Interviewer: Our starting design is a nanobody against a Cellulomonas protein containing a bacterial bifunctional deaminase-reductase C-terminal domain.

Target: MRTTVATVYASLDGVVDHPEKWSLPYFNEQAAAYQTDLLSRSDVLLQGRRTYEGFAPYWSTPSDDAYNDRMYEIPKVLISRTLTEGTWHNTTTVTDDPVAAVEKLRVDGDGHVLTYGFGSIAYALAEAGLLDEVHVWVHPVLARTAGPEDLMFSPGDQLVRFAHAGATTLDTGVTILRLVAEPRA

Nanobody: QVQLVESGGGLVQAGGSLRLSCAASGRTFFMYDLGWFRQAPGKERDIVAAIRRGSGRTYYADSVKGRFTISRDNAKNTVYLQMNSLKPEDTAVYYCNAELAHPNFPKPVTSWGQGTQVTVSS

Backbone model:
Amino acid sequence: MRTTVATVYASLDGVVDHPEKWSLPYFNEQAAAYQTDLLSRSDVLLQGRRTYEGFAPYWSTPSDDAYNDRMYEIPKVLISRTLTEGTWHNTTTVTDDPVAAVEKLRVDGDGHVLTYGFGSIAYALAEAGLLDEVHVWVHPVLARTAGPEDLMFSPGDQLVRFAHAGATTLDTGVTILRLVAEPRA
Amino acid sequence: QVQLVESGGGLVQAGGSLRLSCAASGRTFFMYDLGWFRQAPGKERDIVAAIRRGSGRTYYADSVKGRFTISRDNAKNTVYLQMNSLKPEDTAVYYCNAELAHPNFPKPVTSWGQGTQVTVSS
Repeated sequence: MRTTVATVYASLDGVVDHPEKWSLPYFNEQAAAYQTDLLSRSDVLLQGRRTYEGFAPYWSTPSDDAYNDRMYEIPKVLISRTLTEGTWHNTTTVTDDPVAAVEKLRVDGDGHVLTYGFGSIAYALAEAGLLDEVHVWVHPVLARTAGPEDLMFSPGDQLVRFAHAGATTLDTGVTILRLVAEPRA
Repeated sequence: QVQLVESGGGLVQAGGSLRLSCAASGRTFFMYDLGWFRQAPGKERDIVAAIRRGSGRTYYADSVKGRFTISRDNAKNTVYLQMNSLKPEDTAVYYCNAELAHPNFPKPVTSWGQGTQVTVSS
């Protein structure tokens, strides 16, 4: 059975959107190694339309780099009501329900169902008990966004709990927290 | 952000050669796709050559194939453009470009140098 993992960049003040505005000074060879290892242990990427549109132009061709070649080759499941299938290497489009899609993806294999960021897909999976791990990259920066749409926050009435499973500190001051979902009753 | 500084431009006679260099700041140079663009007076900025991260796979505009060579040195944080058999039509400001795509970013991060003038006299 596959493990569902979200990997997300966060500022100290909880900003998770547009991490390119503040995260790059903290990225080094240790960060690259961590994310390459995580991707190498992943069987499938789960992505929404926004991530898909940013991804596809840059990982539509192979190279001789392990990270890029895995991003090219890895099976991708696109959650979108608006994009038709067809032009991207190893992509399957699911038009409706990320919960149902992930239930099917988890049945086989031993690797990860990997998703980047922590938006509506990650929240839906967490509420359904289908998000097994979160890797939160805590950056030592106050991003100071002007609006709540950049924050990790999503309103709801269901509390979801995680246990601490480890921390990795990078030389740049980033702490990567590995959090595993607590069992549900 | 990566900062980019071009050098090596100048005046050269047709048939001559120049080597452009672009020095980059920061520890993430190895993650960037790199390129050279040029803009002649009154024209749009056009791609000349590009080199991918990792494999170092290259792209060249048809107008420069066989005459120009792009290369990178990750240890020196530098990308080069060797320009041979220069023609007056190659006269332009040459810009270094760096682009980083990451799955957590909604779009790639793009950085540009300030440019270096290349003038090829007939």

How does it sit?

Designer: Every structure and binding change here is a computational prediction, not an observation. With each chain numbered sequentially, CDR3 supplies most of the interface. Its H102 hydrogen-bonds to target Y9 and Q35, P103 nestles among target F55, W59, M71 and Y116, and F105 lies against target P19, E20 and L24. CDR1 covers target F27, while CDR2 approaches target D64.

Interviewer: What do N104→S and F105→G do in CDR3?

Designer: Predicted affinity falls sharply, and the nanobody cannot be placed reliably. N104 rested on target Y116, and glycine removes the whole F105 ring, so lost packing is a likely cause.

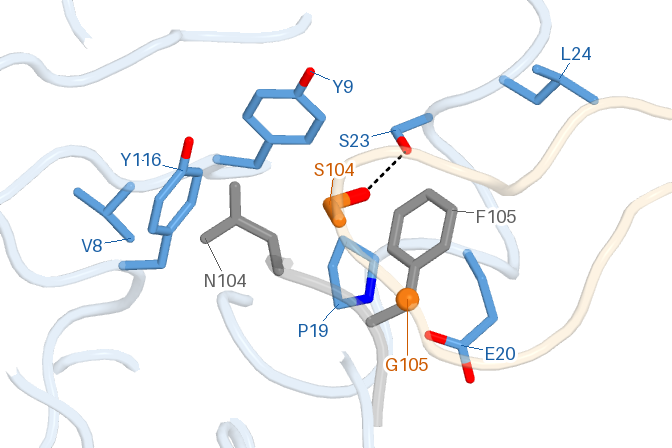
N104→S and F105→G near target P19, L24 and Y116, with old side chains gray, new ones orange and target residues blue. Throughout, dashed lines are the polar contacts of just the one model drawn; the text goes by what most predictions agree on, which may be fewer bonds.

Interviewer: And R57→I in CDR2 with P106→A in CDR3?

Designer: That scores level with the start, which stays the running best. Position 57 only grazes the target either way. Alanine loosens proline's packing against target H18, E20 and R50, apparently at little cost.

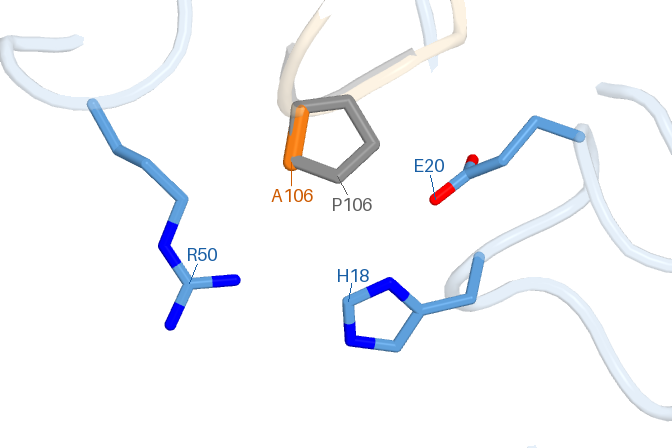
P106→A beside target H18, E20 and R50.

Interviewer: What about R57→G and F105→H?

Designer: The pair scores far below the start, with no dependable pose. Histidine keeps a ring but is smaller and more polar, perhaps a poor match for target P19 and L24. The glycine could also contribute.

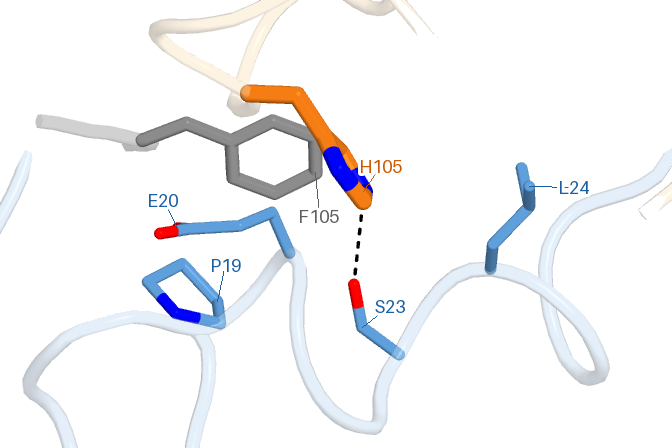
F105→H beside target P19, E20 and L24.

Interviewer: R57→K with P106→S?

Designer: Predicted affinity is essentially unchanged, so neither is kept. Lysine just brushes target D64. Serine hydrogen-bonds to target D17, H18, E20 and R50, while binder A101 loses contact with target W59. New hydrogen bonds need not bring a net gain.

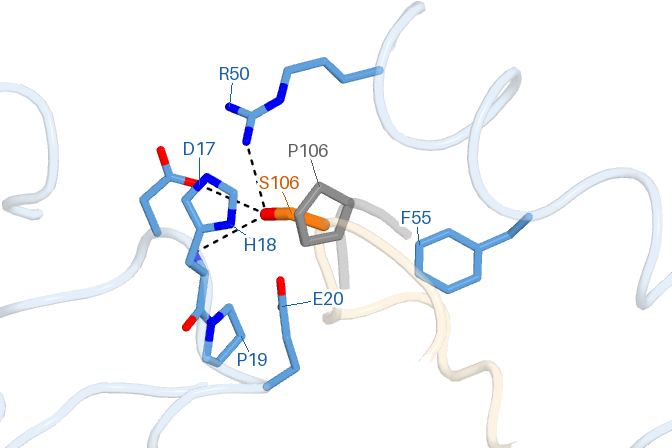
P106→S among target D17, H18, E20 and R50.

Interviewer: How do R53→T in CDR2 and P108→Y in CDR3 fare?

Designer: They are predicted to impair binding, and the pose becomes uncertain. Threonine may be too short for arginine's hydrogen bond to target N68, or tyrosine too bulky where proline met target Y58.

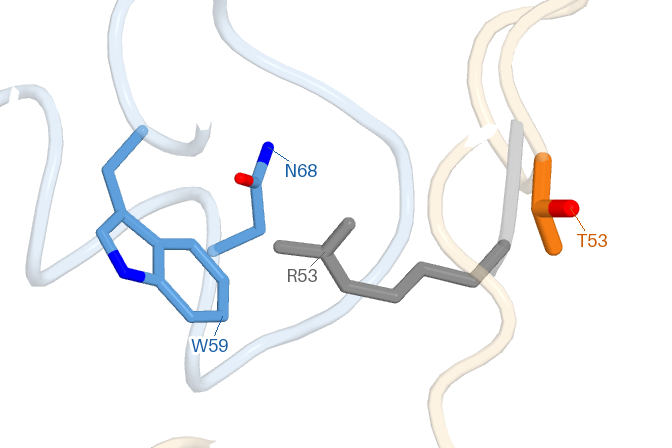
R53→T near target W59 and N68.

Interviewer: Suppose M31→E in CDR1 accompanies N104→S.

Designer: That scores below the start and yields no reliable placement. Glutamate puts a charge where methionine touched target F27, and serine offers target Y116 less surface. Either could be responsible.

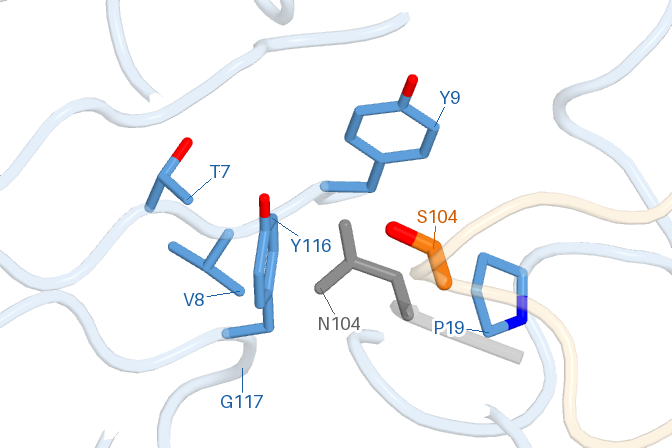
N104→S near target T7, Y116 and G117.

Interviewer: What follows from P103→N and F105→Y?

Designer: Predicted affinity falls steeply, leaving no trustworthy pose. Asparagine brings a polar, more flexible residue to proline's largely aromatic pocket, and tyrosine adds a hydroxyl near target P19 and L24. Both plausibly disturb nonpolar packing.

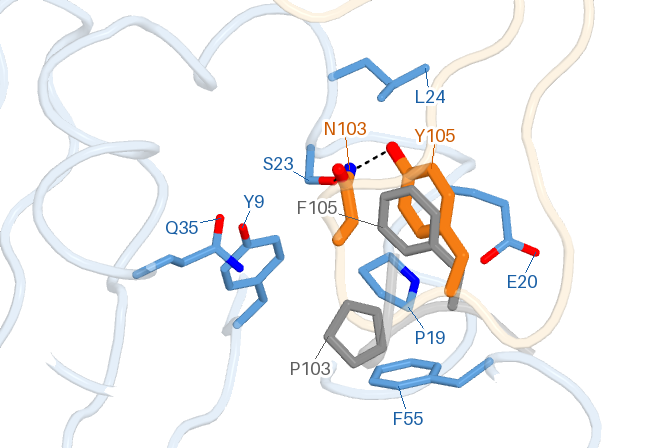
P103→N and F105→Y near target P19, L24 and F55.

Interviewer: And a round combining T28→E in CDR1, S55→R in CDR2 and P106→S?

Designer: It scores far above the start and becomes the running best. Residue 28 shifts from target F27 to L24. R55 adds a salt bridge to target D64, and binder R53 trades its bond with target N68 for a salt bridge to D65. S106 hydrogen-bonds to target H18 and E20. Since that serine came with no gain earlier, matching the acidic loop may matter, but no substitution is isolated.

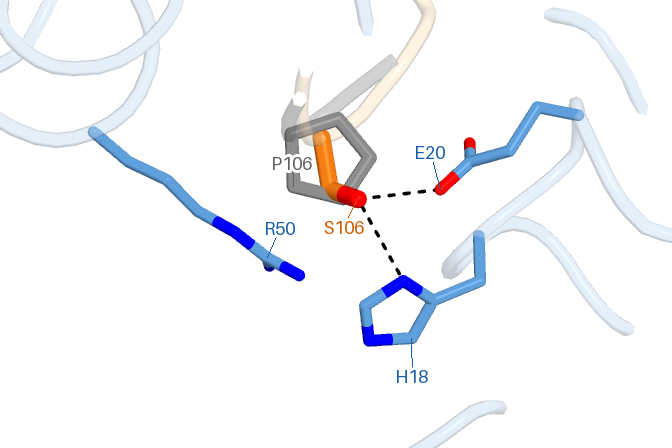
P106→S beside target H18, E20 and R50.

Interviewer: From there, what about R27→L in CDR1 and S106→Y?

Designer: The variant is predicted to bind far more weakly. Leucine gives up arginine's hydrogen bond to the target P25 backbone and its contacts with target F27 and T172. Tyrosine bonds to target R50 but forfeits serine's bonds to H18 and E20.

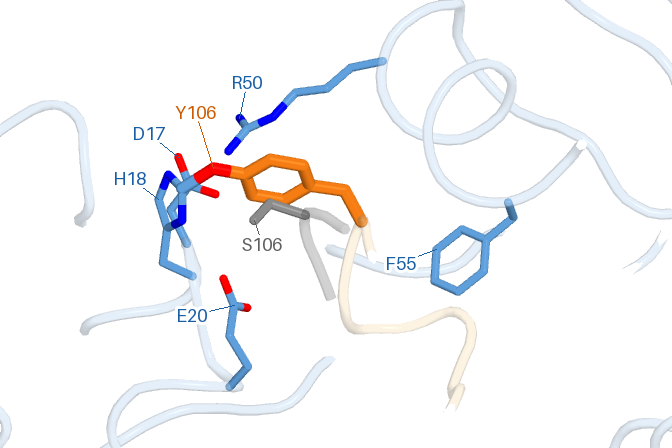
S106→Y near target H18, E20 and R50.

Interviewer: Take E28→T and L34→M in CDR1, with S106→A.

Designer: These score far below the running best. Residue 28 returns from target L24 to F27, and residue 34 has no stable target contact either way. Alanine keeps the backbone bond to target E20 but lacks serine's hydroxyl. The drop comes with R55 retained, suggesting that E28 or S106 matters, unless methionine disturbs the nanobody internally.

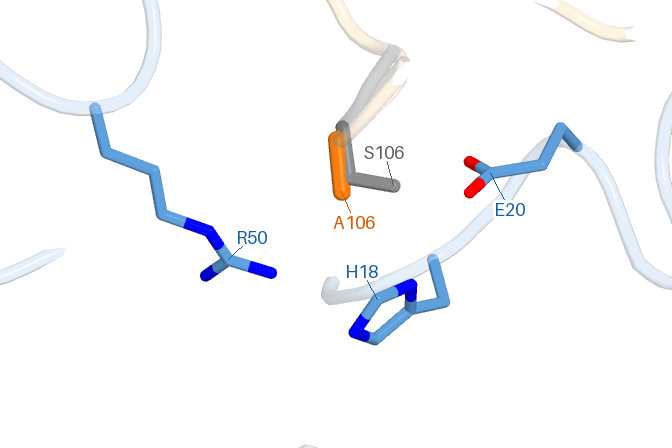
S106→A beside target H18, E20 and R50.

Interviewer: What happens with M31→I and P108→I?

Designer: Predicted affinity rises, and both join the running best. Residue 31 still meets target F27, and residue 108, which by now lies against target F55, stays there. Branched hydrophobic side chains may fit those rings better, though the contacts hardly explain the gain.

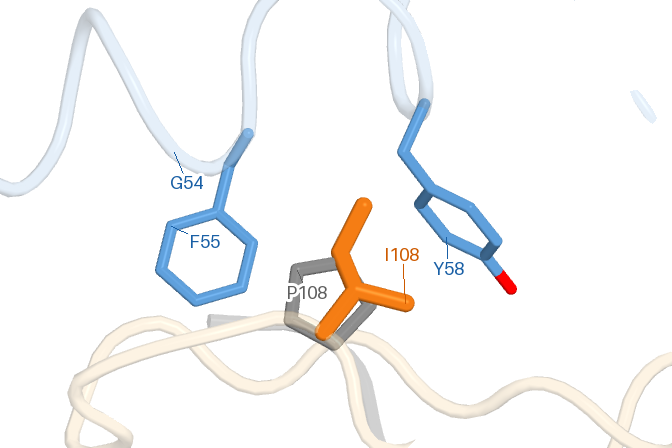
P108→I near target G54, F55 and Y58.

Interviewer: Then I31→V, P103→Y and I108→L?

Designer: Together they are predicted to impair binding severely, and no clear pose emerges. The changes facing target F27 and F55 are conservative, so I suspect tyrosine crowds proline's space against target W59 and Y116.

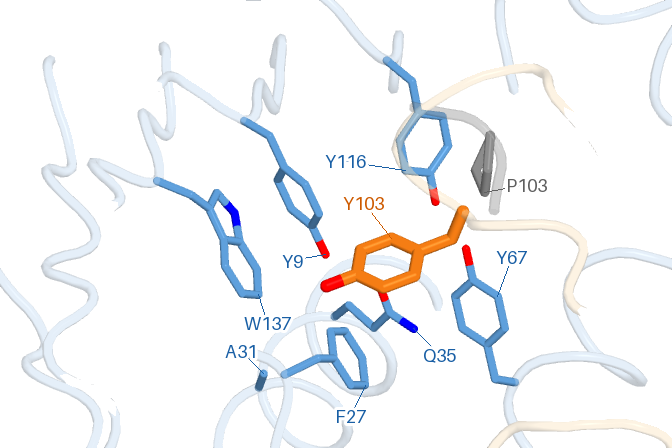
P103→Y near target Y9, Y67 and Y116, with the variant laid onto the earlier design's pose.

Interviewer: How about Y32→N in CDR1 and K107→H in CDR3?

Designer: This design is predicted to bind more tightly and becomes the running best. Lysine only skimmed target E20 and F55, whereas histidine rests against E20 and hydrogen-bonds to it. Residue 32 loses a marginal contact with target L24, and binder N104 switches its hydrogen bond from the backbone of target G117 to that of T7. Histidine offers the visible explanation, but either substitution could help.

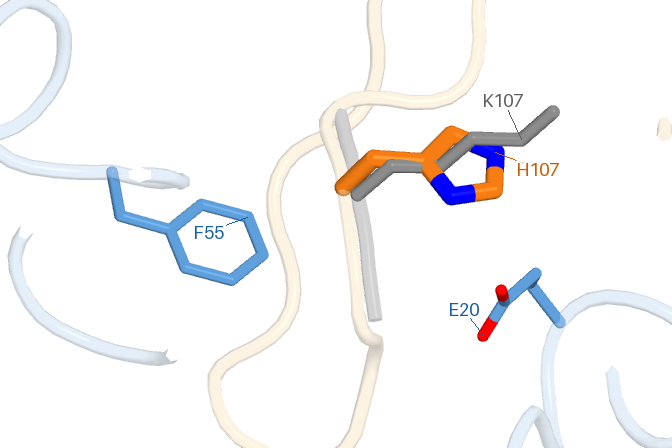
K107→H beside target E20 and F55.

Interviewer: And H102→A with P103→M?

Designer: Predicted affinity falls a long way, with no convincing placement. Alanine cannot reproduce histidine's bonds to target Y9 and Q35. Methionine is hydrophobic, but lacks the rigid ring that may shape the loop against target W59 and Y116.

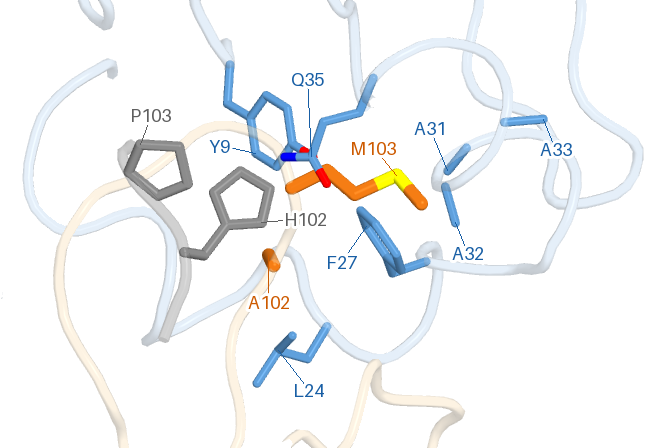
H102→A and P103→M near target Y9, F27 and Q35, with the variant laid onto the earlier design's pose.

Interviewer: What do R27→L and I31→N give?

Designer: They score far below the running best. Leucine touches target L24, abandoning arginine's hold on P25, F27, N28 and T172. Asparagine still meets target F27, but its amide probably suits that ring less well. CDR2 also loses hydrogen bonds to the backbone of target P62 and D64.

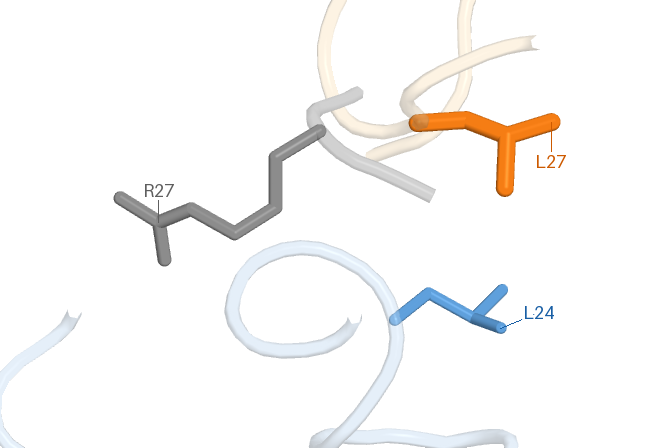
R27→L near target L24, with the old binder laid onto the new pose.

Interviewer: Which design is best overall?

Designer: The one carrying T28→E, M31→I, Y32→N, S55→R, P106→S, K107→H and P108→I. It scores far above the start, with a confidently predicted interface.

Its sequence: QVQLVESGGGLVQAGGSLRLSCAASGREFFINDLGWFRQAPGKERDIVAAIRRGRGRTYYADSVKGRFTISRDNAKNTVYLQMNSLKPEDTAVYYCNAELAHPNFSHIVTSWGQGTQVTVSS

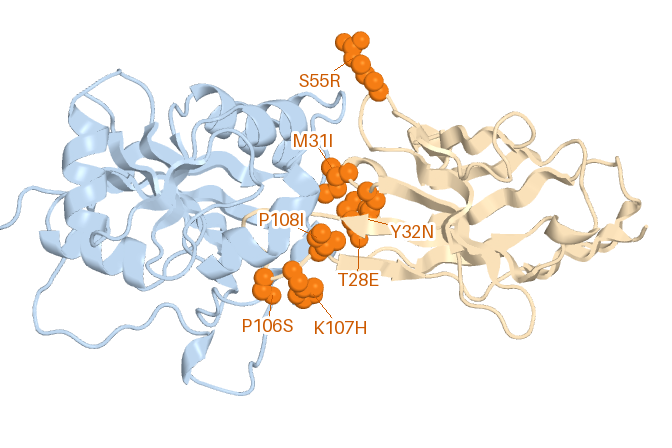
The final complex, target pale blue and binder pale orange, with side chains that differ from the start as orange spheres.

Interviewer: So what does this target want from a binder?

Designer: The predictions favor a preserved CDR3 core: H102 and N104 for hydrogen bonds, compact P103 in the aromatic pocket, and nonpolar F105 against target P19 and L24. Beside it, they favor hydrogen-bonding S106 and H107 facing target E20, and isoleucines at 31 and 108 against target F27 and F55. Around the edge, they favor R27 reaching the target backbone, E28 near target L24, and arginines at 53 and 55 by acidic target D64 and D65.

Because substitutions come in groups, these individual preferences are inferences. The predictions argue against replacing binder residues 102 to 105, putting leucine at 27, making 31 polar, or placing bulky tyrosine at 106 or 108.